# Mutating a nanobody against a carp snake toxin-like domain protein

Target, a snake toxin/toxin-like domain-containing protein from Cyprinus carpio: MGTLSNLLFLLLTVHSVNALKCYVCGSATTNQECNKSEQDCQAPLDTCMTTVGTLGGFTAISKTCSNSKLCTSAAAIASVDNNGNGVQVIIK

Starting binder, a 116-residue nanobody (VHH): QVQLQESGGGLVQAGGSLRLSCAASGNSLSGYLVGWYRQAPGKEREFVAGINKSSTKYADSVKGRFTISRDNAKNTVYLQMNSLKPEDTAVYYCAAIDVPRQSLYWGQGTQVTVSS

Predicted structure:
Amino acid sequence: MGTLSNLLFLLLTVHSVNALKCYVCGSATTNQECNKSEQDCQAPLDTCMTTVGTLGGFTAISKTCSNSKLCTSAAAIASVDNNGNGVQVIIK
Amino acid sequence: QVQLQESGGGLVQAGGSLRLSCAASGNSLSGYLVGWYRQAPGKEREFVAGINKSSTKYADSVKGRFTISRDNAKNTVYLQMNSLKPEDTAVYYCAAIDVPRQSLYWGQGTQVTVSS
């Protein structure tokens, strides 16, 4: 079935000051739960990536060190259907 | 990369119970956000219940009657449906999101019919 790809792009800001620090969590239900641990990103990782998955308003969050190429690729395939199901990528 | 197979649907009288299973193959569901949706004839697909690790959420129409659970050893997510009503009649779909990899997977659906 062909799906209309709705790419929801948030304003992208990339900040680099000394070593980039990012929150890292695999799958959390809130930012507070997700933001418990930071890591210094090792080169060549230069971007913090936040991914949000939603199923009927039930939300899970993942954060990790990443790079701009991977974030661009993830944003290009991220989609949310008419019922709000899907995945969004938010780059901090 | 994950395949989802629903089972456990069927015909049941109002007030009865059914347990649906969503078995996964190809990868473990342990890090996935998993949910059940349903679609009645002529209606849009609606959220029923979701689970992420041990956190759960339910649609208001099913709270207190339905329970979602996960058995990681069997790589399976369950929906226990009690006190079934005719309005619960629908095709039930399992959905899974691998949030870090931005992947959404759907099962093929299982029919639940509740007769009055």

The site spans the target's T51–S62 strands and their connecting turn, the S27–T29 loop, and N85–V89. Binder CDR1, CDR2 and framework residues gather around target L55 and F58, while CDR3 reaches toward target T51, S62 and V87. Numbering is sequential along each chain, not by an antibody scheme.

All structures and binding changes here are computed, and none has been confirmed by measurement. Every mutation is in the binder, and each mutant is compared with the parent, the best design so far.

## 1. G50→Q/I51→V/V99→D/L104→F

V99 packs against target T51, V52, A60 and S62. G50 and I51 graze target F58, and L104 has no stable contact. The mutations are predicted to compromise affinity severely, and no reliable pose emerges. Burying aspartate's charge in place of valine may be costly, though the other changes could contribute.

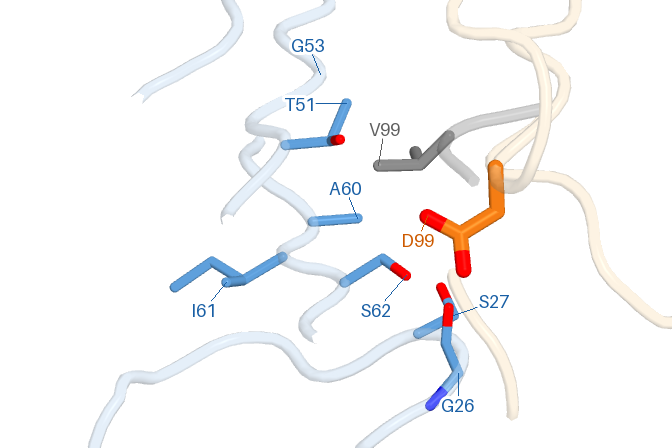
V99→D laid onto the parent's pose near target T51, A60 and S62, with the old side chain gray, the new one orange and target residues blue. Dashes in these pictures mark polar contacts in a single prediction; only those that persist from model to model count as bonds in the text.

## 2. G50→K/P100→G/Q102→R/S103→A

Q102 hydrogen-bonds to target T51 and packs on V87 and V89, while P100 rests on target S62. G50 and S103 brush target F58 and V87, respectively. Predicted call: greatly reduces binding. The placement is uncertain, but lysine may crowd position 50, and glycine may loosen CDR3.

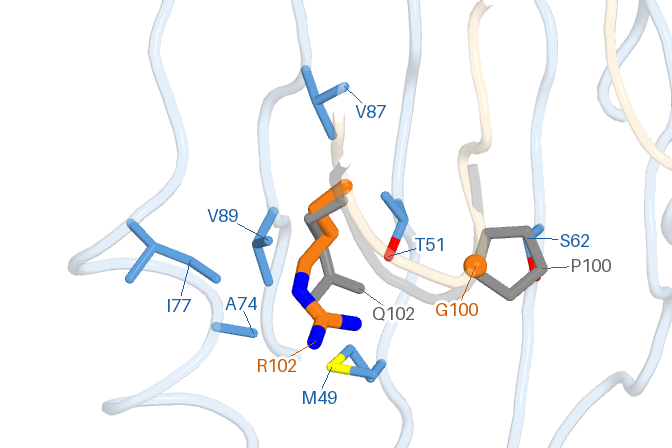
Q102→R and P100→G with target T51, S62, V87 and V89.

## 3. G31→H/N52→H/I97→H/L104→S

N52 hydrogen-bonds to target S27 and contacts T29 and F58; I97 lies on target G53 and L55. G31 skims target S27, and L104 has no lasting partner. Computed binding verdict: much worsened, with no dependable pose. Rigid, polar histidine rings may fit poorly against the target's hydrophobic side chains.

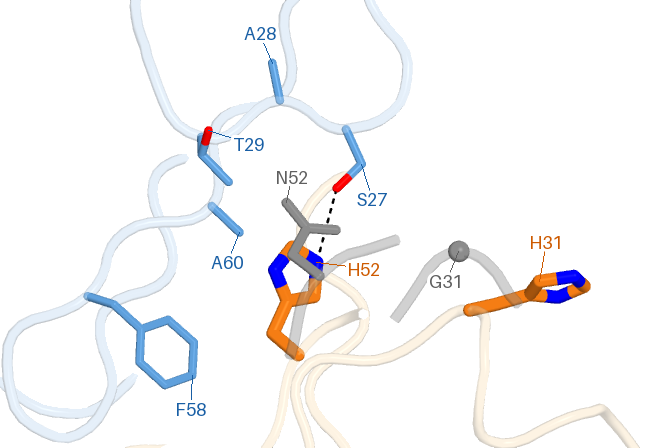
N52→H and G31→H with target S27, T29 and F58.

## 4. L33→F/I97→F

L33 nestles among target T54, L55, F58 and A60, and I97 also touches target L55. With these mutations, the modelled binder appears to bind far less tightly and has no clear placement. Both positions stay hydrophobic, so size or shape is the likelier problem.

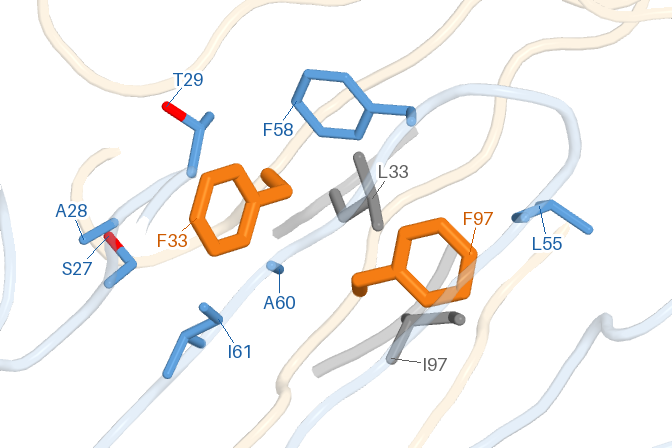
L33→F and I97→F with target L55, F58 and A60.

## 5. N52→W/K57→V/A95→W/I97→W

N52 and K57 flank target F58, hydrogen-bonding to target S27 and the G57 backbone, respectively. I97 packs on target L55, which A95 only grazes. The mutations are expected to weaken affinity sharply. No trustworthy complex forms, plausibly because the tryptophans overfill the interface.

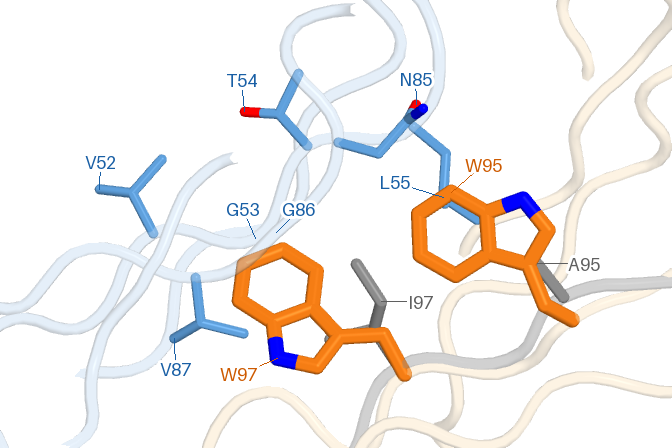
I97→W and A95→W laid onto the parent's pose near target G53, L55 and G86.

## 6. V34→I/I51→K/S55→K/S103→N

S55 leans on target F58, while V34, I51 and S103 lightly touch target L55, F58 and V87, respectively. Predicted call: reduces binding. The pose is unresolved. Position 51 usually faces into a nanobody's core, where lysine could disturb CDR2.

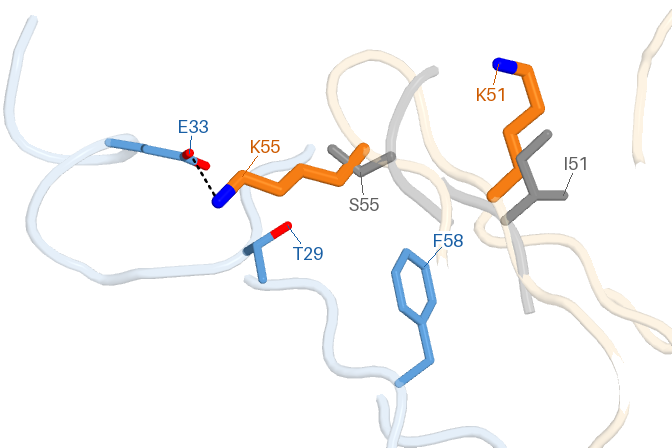
S55→K and I51→K with target T29, E33 and F58.

## 7. L33→A/G50→E/S55→G/T56→V

L33 sits between target L55 and F58. S55 packs on that same F58, with G50 and T56 at its fringe. Predicted binding verdict: much worsened, without a credible pose. Alanine may leave a cavity, and glutamate may put charge beside a hydrophobic surface.

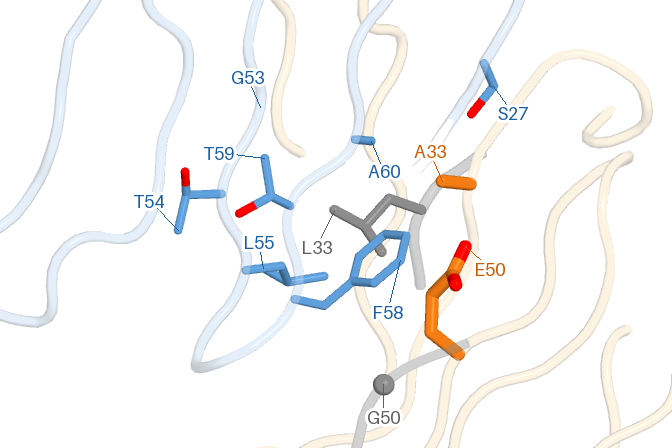
L33→A and G50→E with target L55, F58 and A60.

## 8. G50→N/P100→T

G50 lies just within reach of target F58, and P100 contacts target S62. With this pair, the binder appears in the prediction to bind far less tightly, and its position is uncertain. Every mutant replacing G50 so far fares badly, suggesting little room there, although none isolates it.

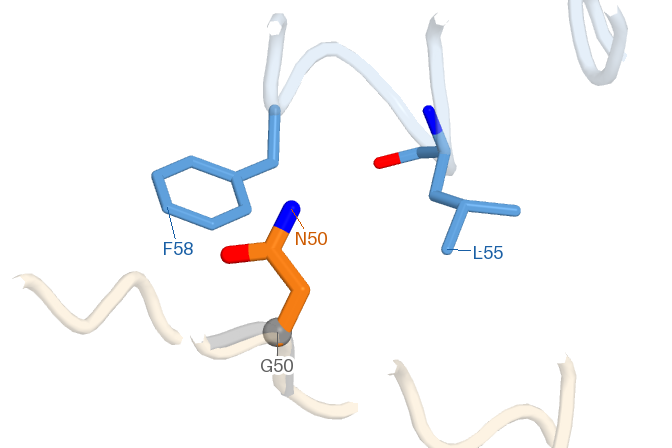
G50→N laid onto the parent's pose near target L55 and F58.

## 9. I51→V/S55→P

Both residues meet target F58, S55 more closely than I51. The mutations are predicted to compromise affinity, and no convincing pose results. Proline may distort the CDR2 turn, or valine may underfill the core behind it.

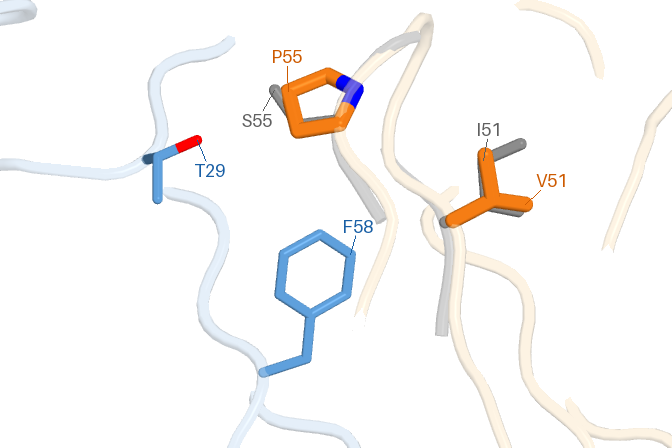
S55→P and I51→V with target T29 and F58.

## 10. G50→L/I51→P

These neighbors have only glancing contact with target F58. Predicted call: greatly reduces binding. There is no reliable complex to inspect, but proline removes a backbone hydrogen-bond donor from the strand, and leucine adds bulk where glycine has none.

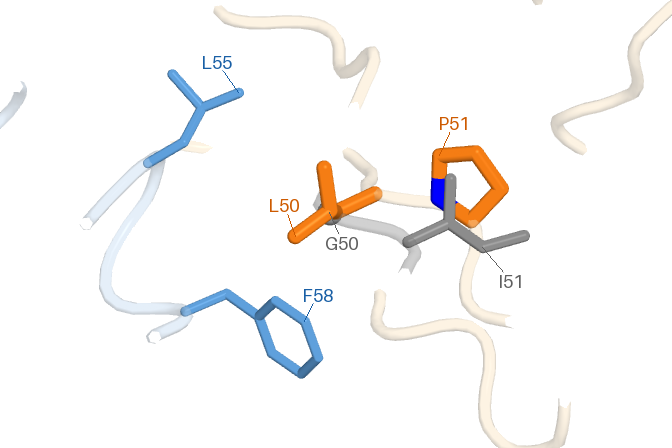
G50→L and I51→P with target L55 and F58.

## 11. L29→I/N52→L

L29 makes no consistent target contact. N52 hydrogen-bonds to target S27 and packs on T29 and F58. Computed binding verdict: greatly improved, and this mutant becomes the parent.

L52 gives up the hydrogen bond but packs on target A28 and A60 as well as T29 and F58. Binder A95 now packs on target L55, and binder V99 on target G53. Leucine probably suits this largely nonpolar patch better than an amide does. I29 stays clear of the target, though an indirect contribution is possible.

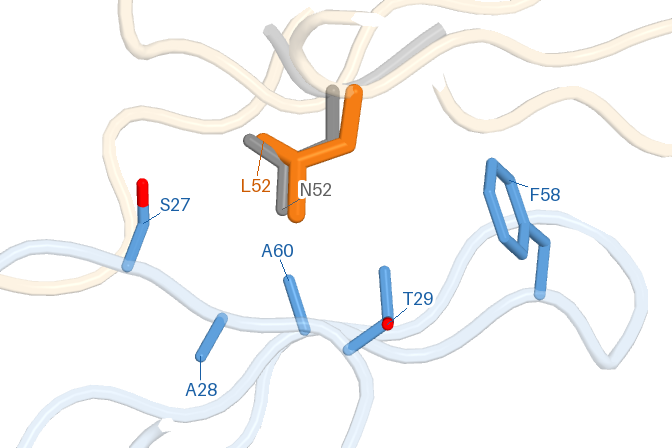
N52→L with target S27, A28, T29, F58 and A60.

## 12. V34→G/S55→H/V99→Q/Q102→Y

V34 skims target L55, and S55 skims target T29 and F58. V99 packs across target T51–G53, A60 and S62, while Q102 hydrogen-bonds to target T51. With these mutations, the modelled binder appears to bind about as tightly, so the parent stays.

H55 packs on target T29 and F58. Q99 hydrogen-bonds to target T51 and the T51 and A60 backbones. Y102 loses the glutamine's hydrogen bond and reaches target M49, A74, I77 and A78. Binder K57 switches its backbone hydrogen bond from target G57 to G56. Gains and losses may cancel.

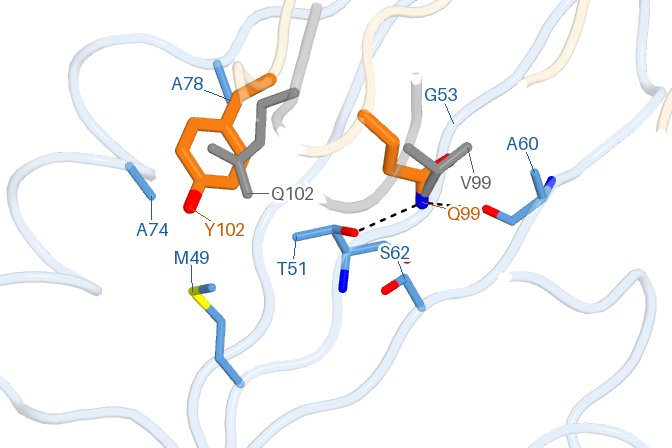
V99→Q and Q102→Y with target M49, T51, A60, A74 and A78.

## 13. G50→S/L52→V

L52 covers target A28, T29, F58 and A60, with G50 at the edge of target F58. The mutations are predicted to cut affinity drastically, leaving the pose in doubt. Valine may lack leucine's reach, and even serine may crowd position 50.

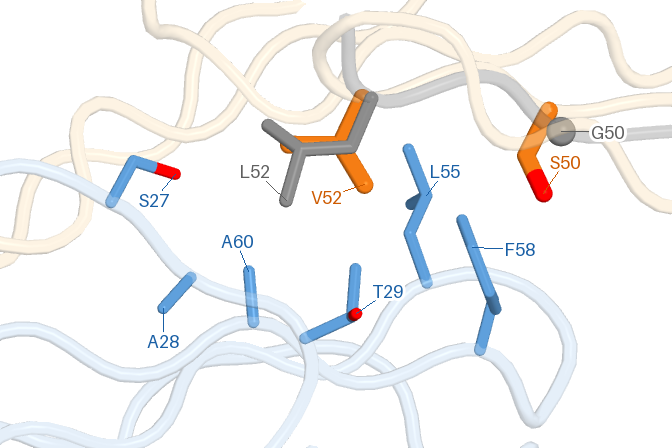
L52→V and G50→S with target A28, T29, F58 and A60.

## 14. L33→Y/S55→L/A95→S/P100→R

L33 and A95 both pack on target L55, P100 meets target S62, and S55 brushes target T29 and F58. Predicted call: greatly reduces binding. No dependable pose emerges. As with phenylalanine, an aromatic ring at 33 may be too large, though it is not tested alone.

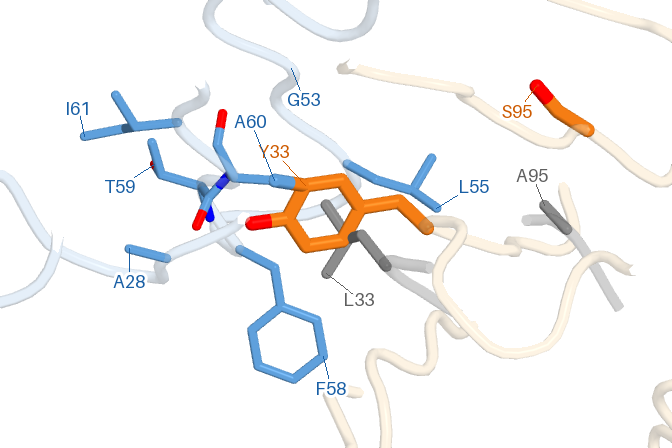
L33→Y and A95→S with target L55, F58 and A60.

## 15. S28→F/K53→R/I97→V/Q102→R

S28 has no regular contact, and K53 hydrogen-bonds to the target S27 backbone. I97 packs on target G53–L55 and G86, and Q102 hydrogen-bonds to target T51. Predicted binding verdict: steady, and the parent is retained.

F28 remains off the target, R53 keeps the backbone bond, and V97 packs only on target L55. R102 trades its hydrogen bond for packing on target T51 and A74, keeping V87 and V89. Its tolerance here suggests that mutant 2 suffers mainly from its other mutations.

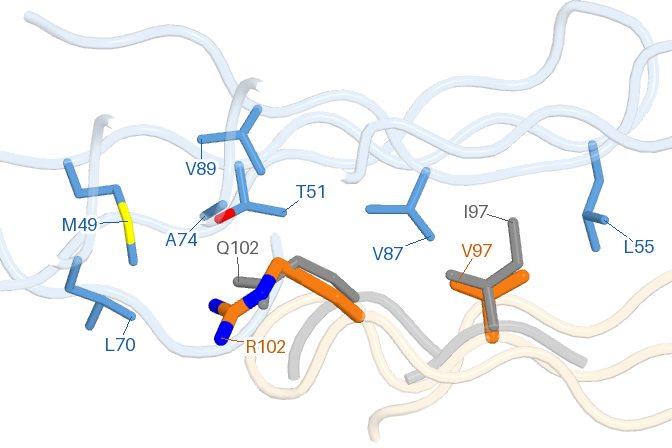
Q102→R and I97→V with target T51, L55, A74, V87 and V89.

## 16. L33→I/S55→D/P100→V/L104→F

L33 packs on target T54, L55, F58 and A60, and P100 on target S62. S55 grazes target T29 and F58, and L104 grazes target L55 and G86. With these mutations, the binder appears in the prediction to bind more tightly, and it becomes the parent.

I33 adds target T59, D55 packs on target F58, and V100 shifts to target G26. F104 packs on target L55, N85 and G86. Binder K53 gains a salt bridge with target E33, while Y37, F47 and L52 each shed some packing. Fuller hydrophobic coverage and the charge pair may explain the gain, but no mutation earns individual credit. F104 also occurs in mutant 1, so it cannot guarantee an improvement.

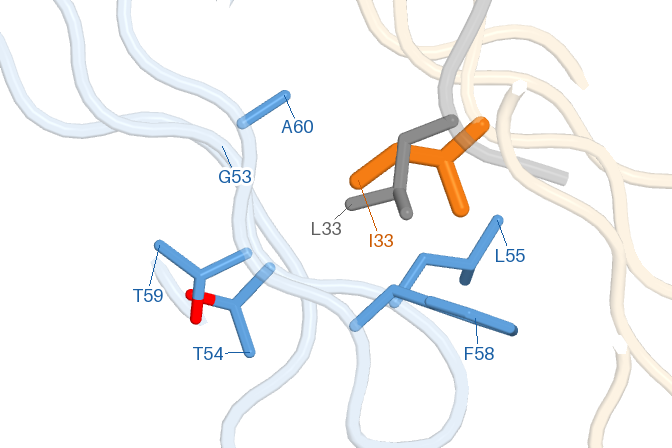
L33→I with target T54, L55, F58, T59 and A60.

## 17. L52→A/K57→I/A96→S/F104→G

L52 and K57 pack on target F58, also touching target T29 and G57, respectively. F104 covers target L55, N85 and G86, and A96 skims target L55. The mutations are expected to compromise affinity severely, and the parent stands. The pose is unreliable, but alanine and glycine probably strip away packing around target F58 and L55.

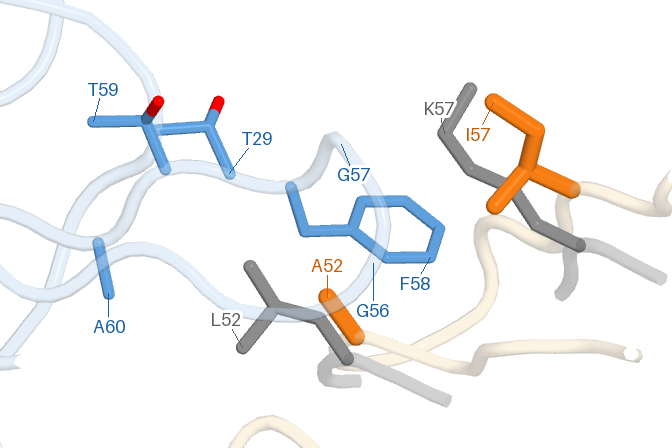
K57→I and L52→A with target T29, G57 and F58.

## The best design and what the target favors

Mutant 16 is the best overall, carrying L29→I/N52→L/L33→I/S55→D/P100→V/L104→F. Its predicted binding is far better than the start's, with moderate confidence in the interface.

Final binder: QVQLQESGGGLVQAGGSLRLSCAASGNSISGYIVGWYRQAPGKEREFVAGILKSDTKYADSVKGRFTISRDNAKNTVYLQMNSLKPEDTAVYYCAAIDVVRQSFYWGQGTQVTVSS

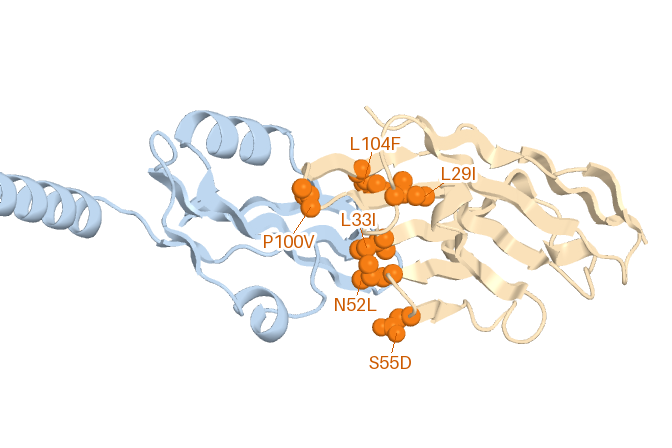
The whole final complex, with the target pale blue, the binder pale orange and side chains that differ from the start as orange spheres.

The predictions favor closely fitted hydrophobic packing around target L55 and F58. In the binder, that means leucine at 52, isoleucine or leucine at 33, and isoleucine or valine at 97, with A95 and F104 also covering target L55. Polar contacts border this core: binder Y37 bonds to the target G56 backbone and N85, and binder K53 to the target S27 backbone and E33. Binder position 102 accepts glutamine, tyrosine or arginine, and 99 accepts valine or glutamine.

The predictions favor keeping binder G50 and I51. They disfavor aromatics at 33, 52 and 97, shorter side chains at 33 and 52, and aspartate at 99. These warnings all come from combined mutations with uncertain poses, so each is an inference.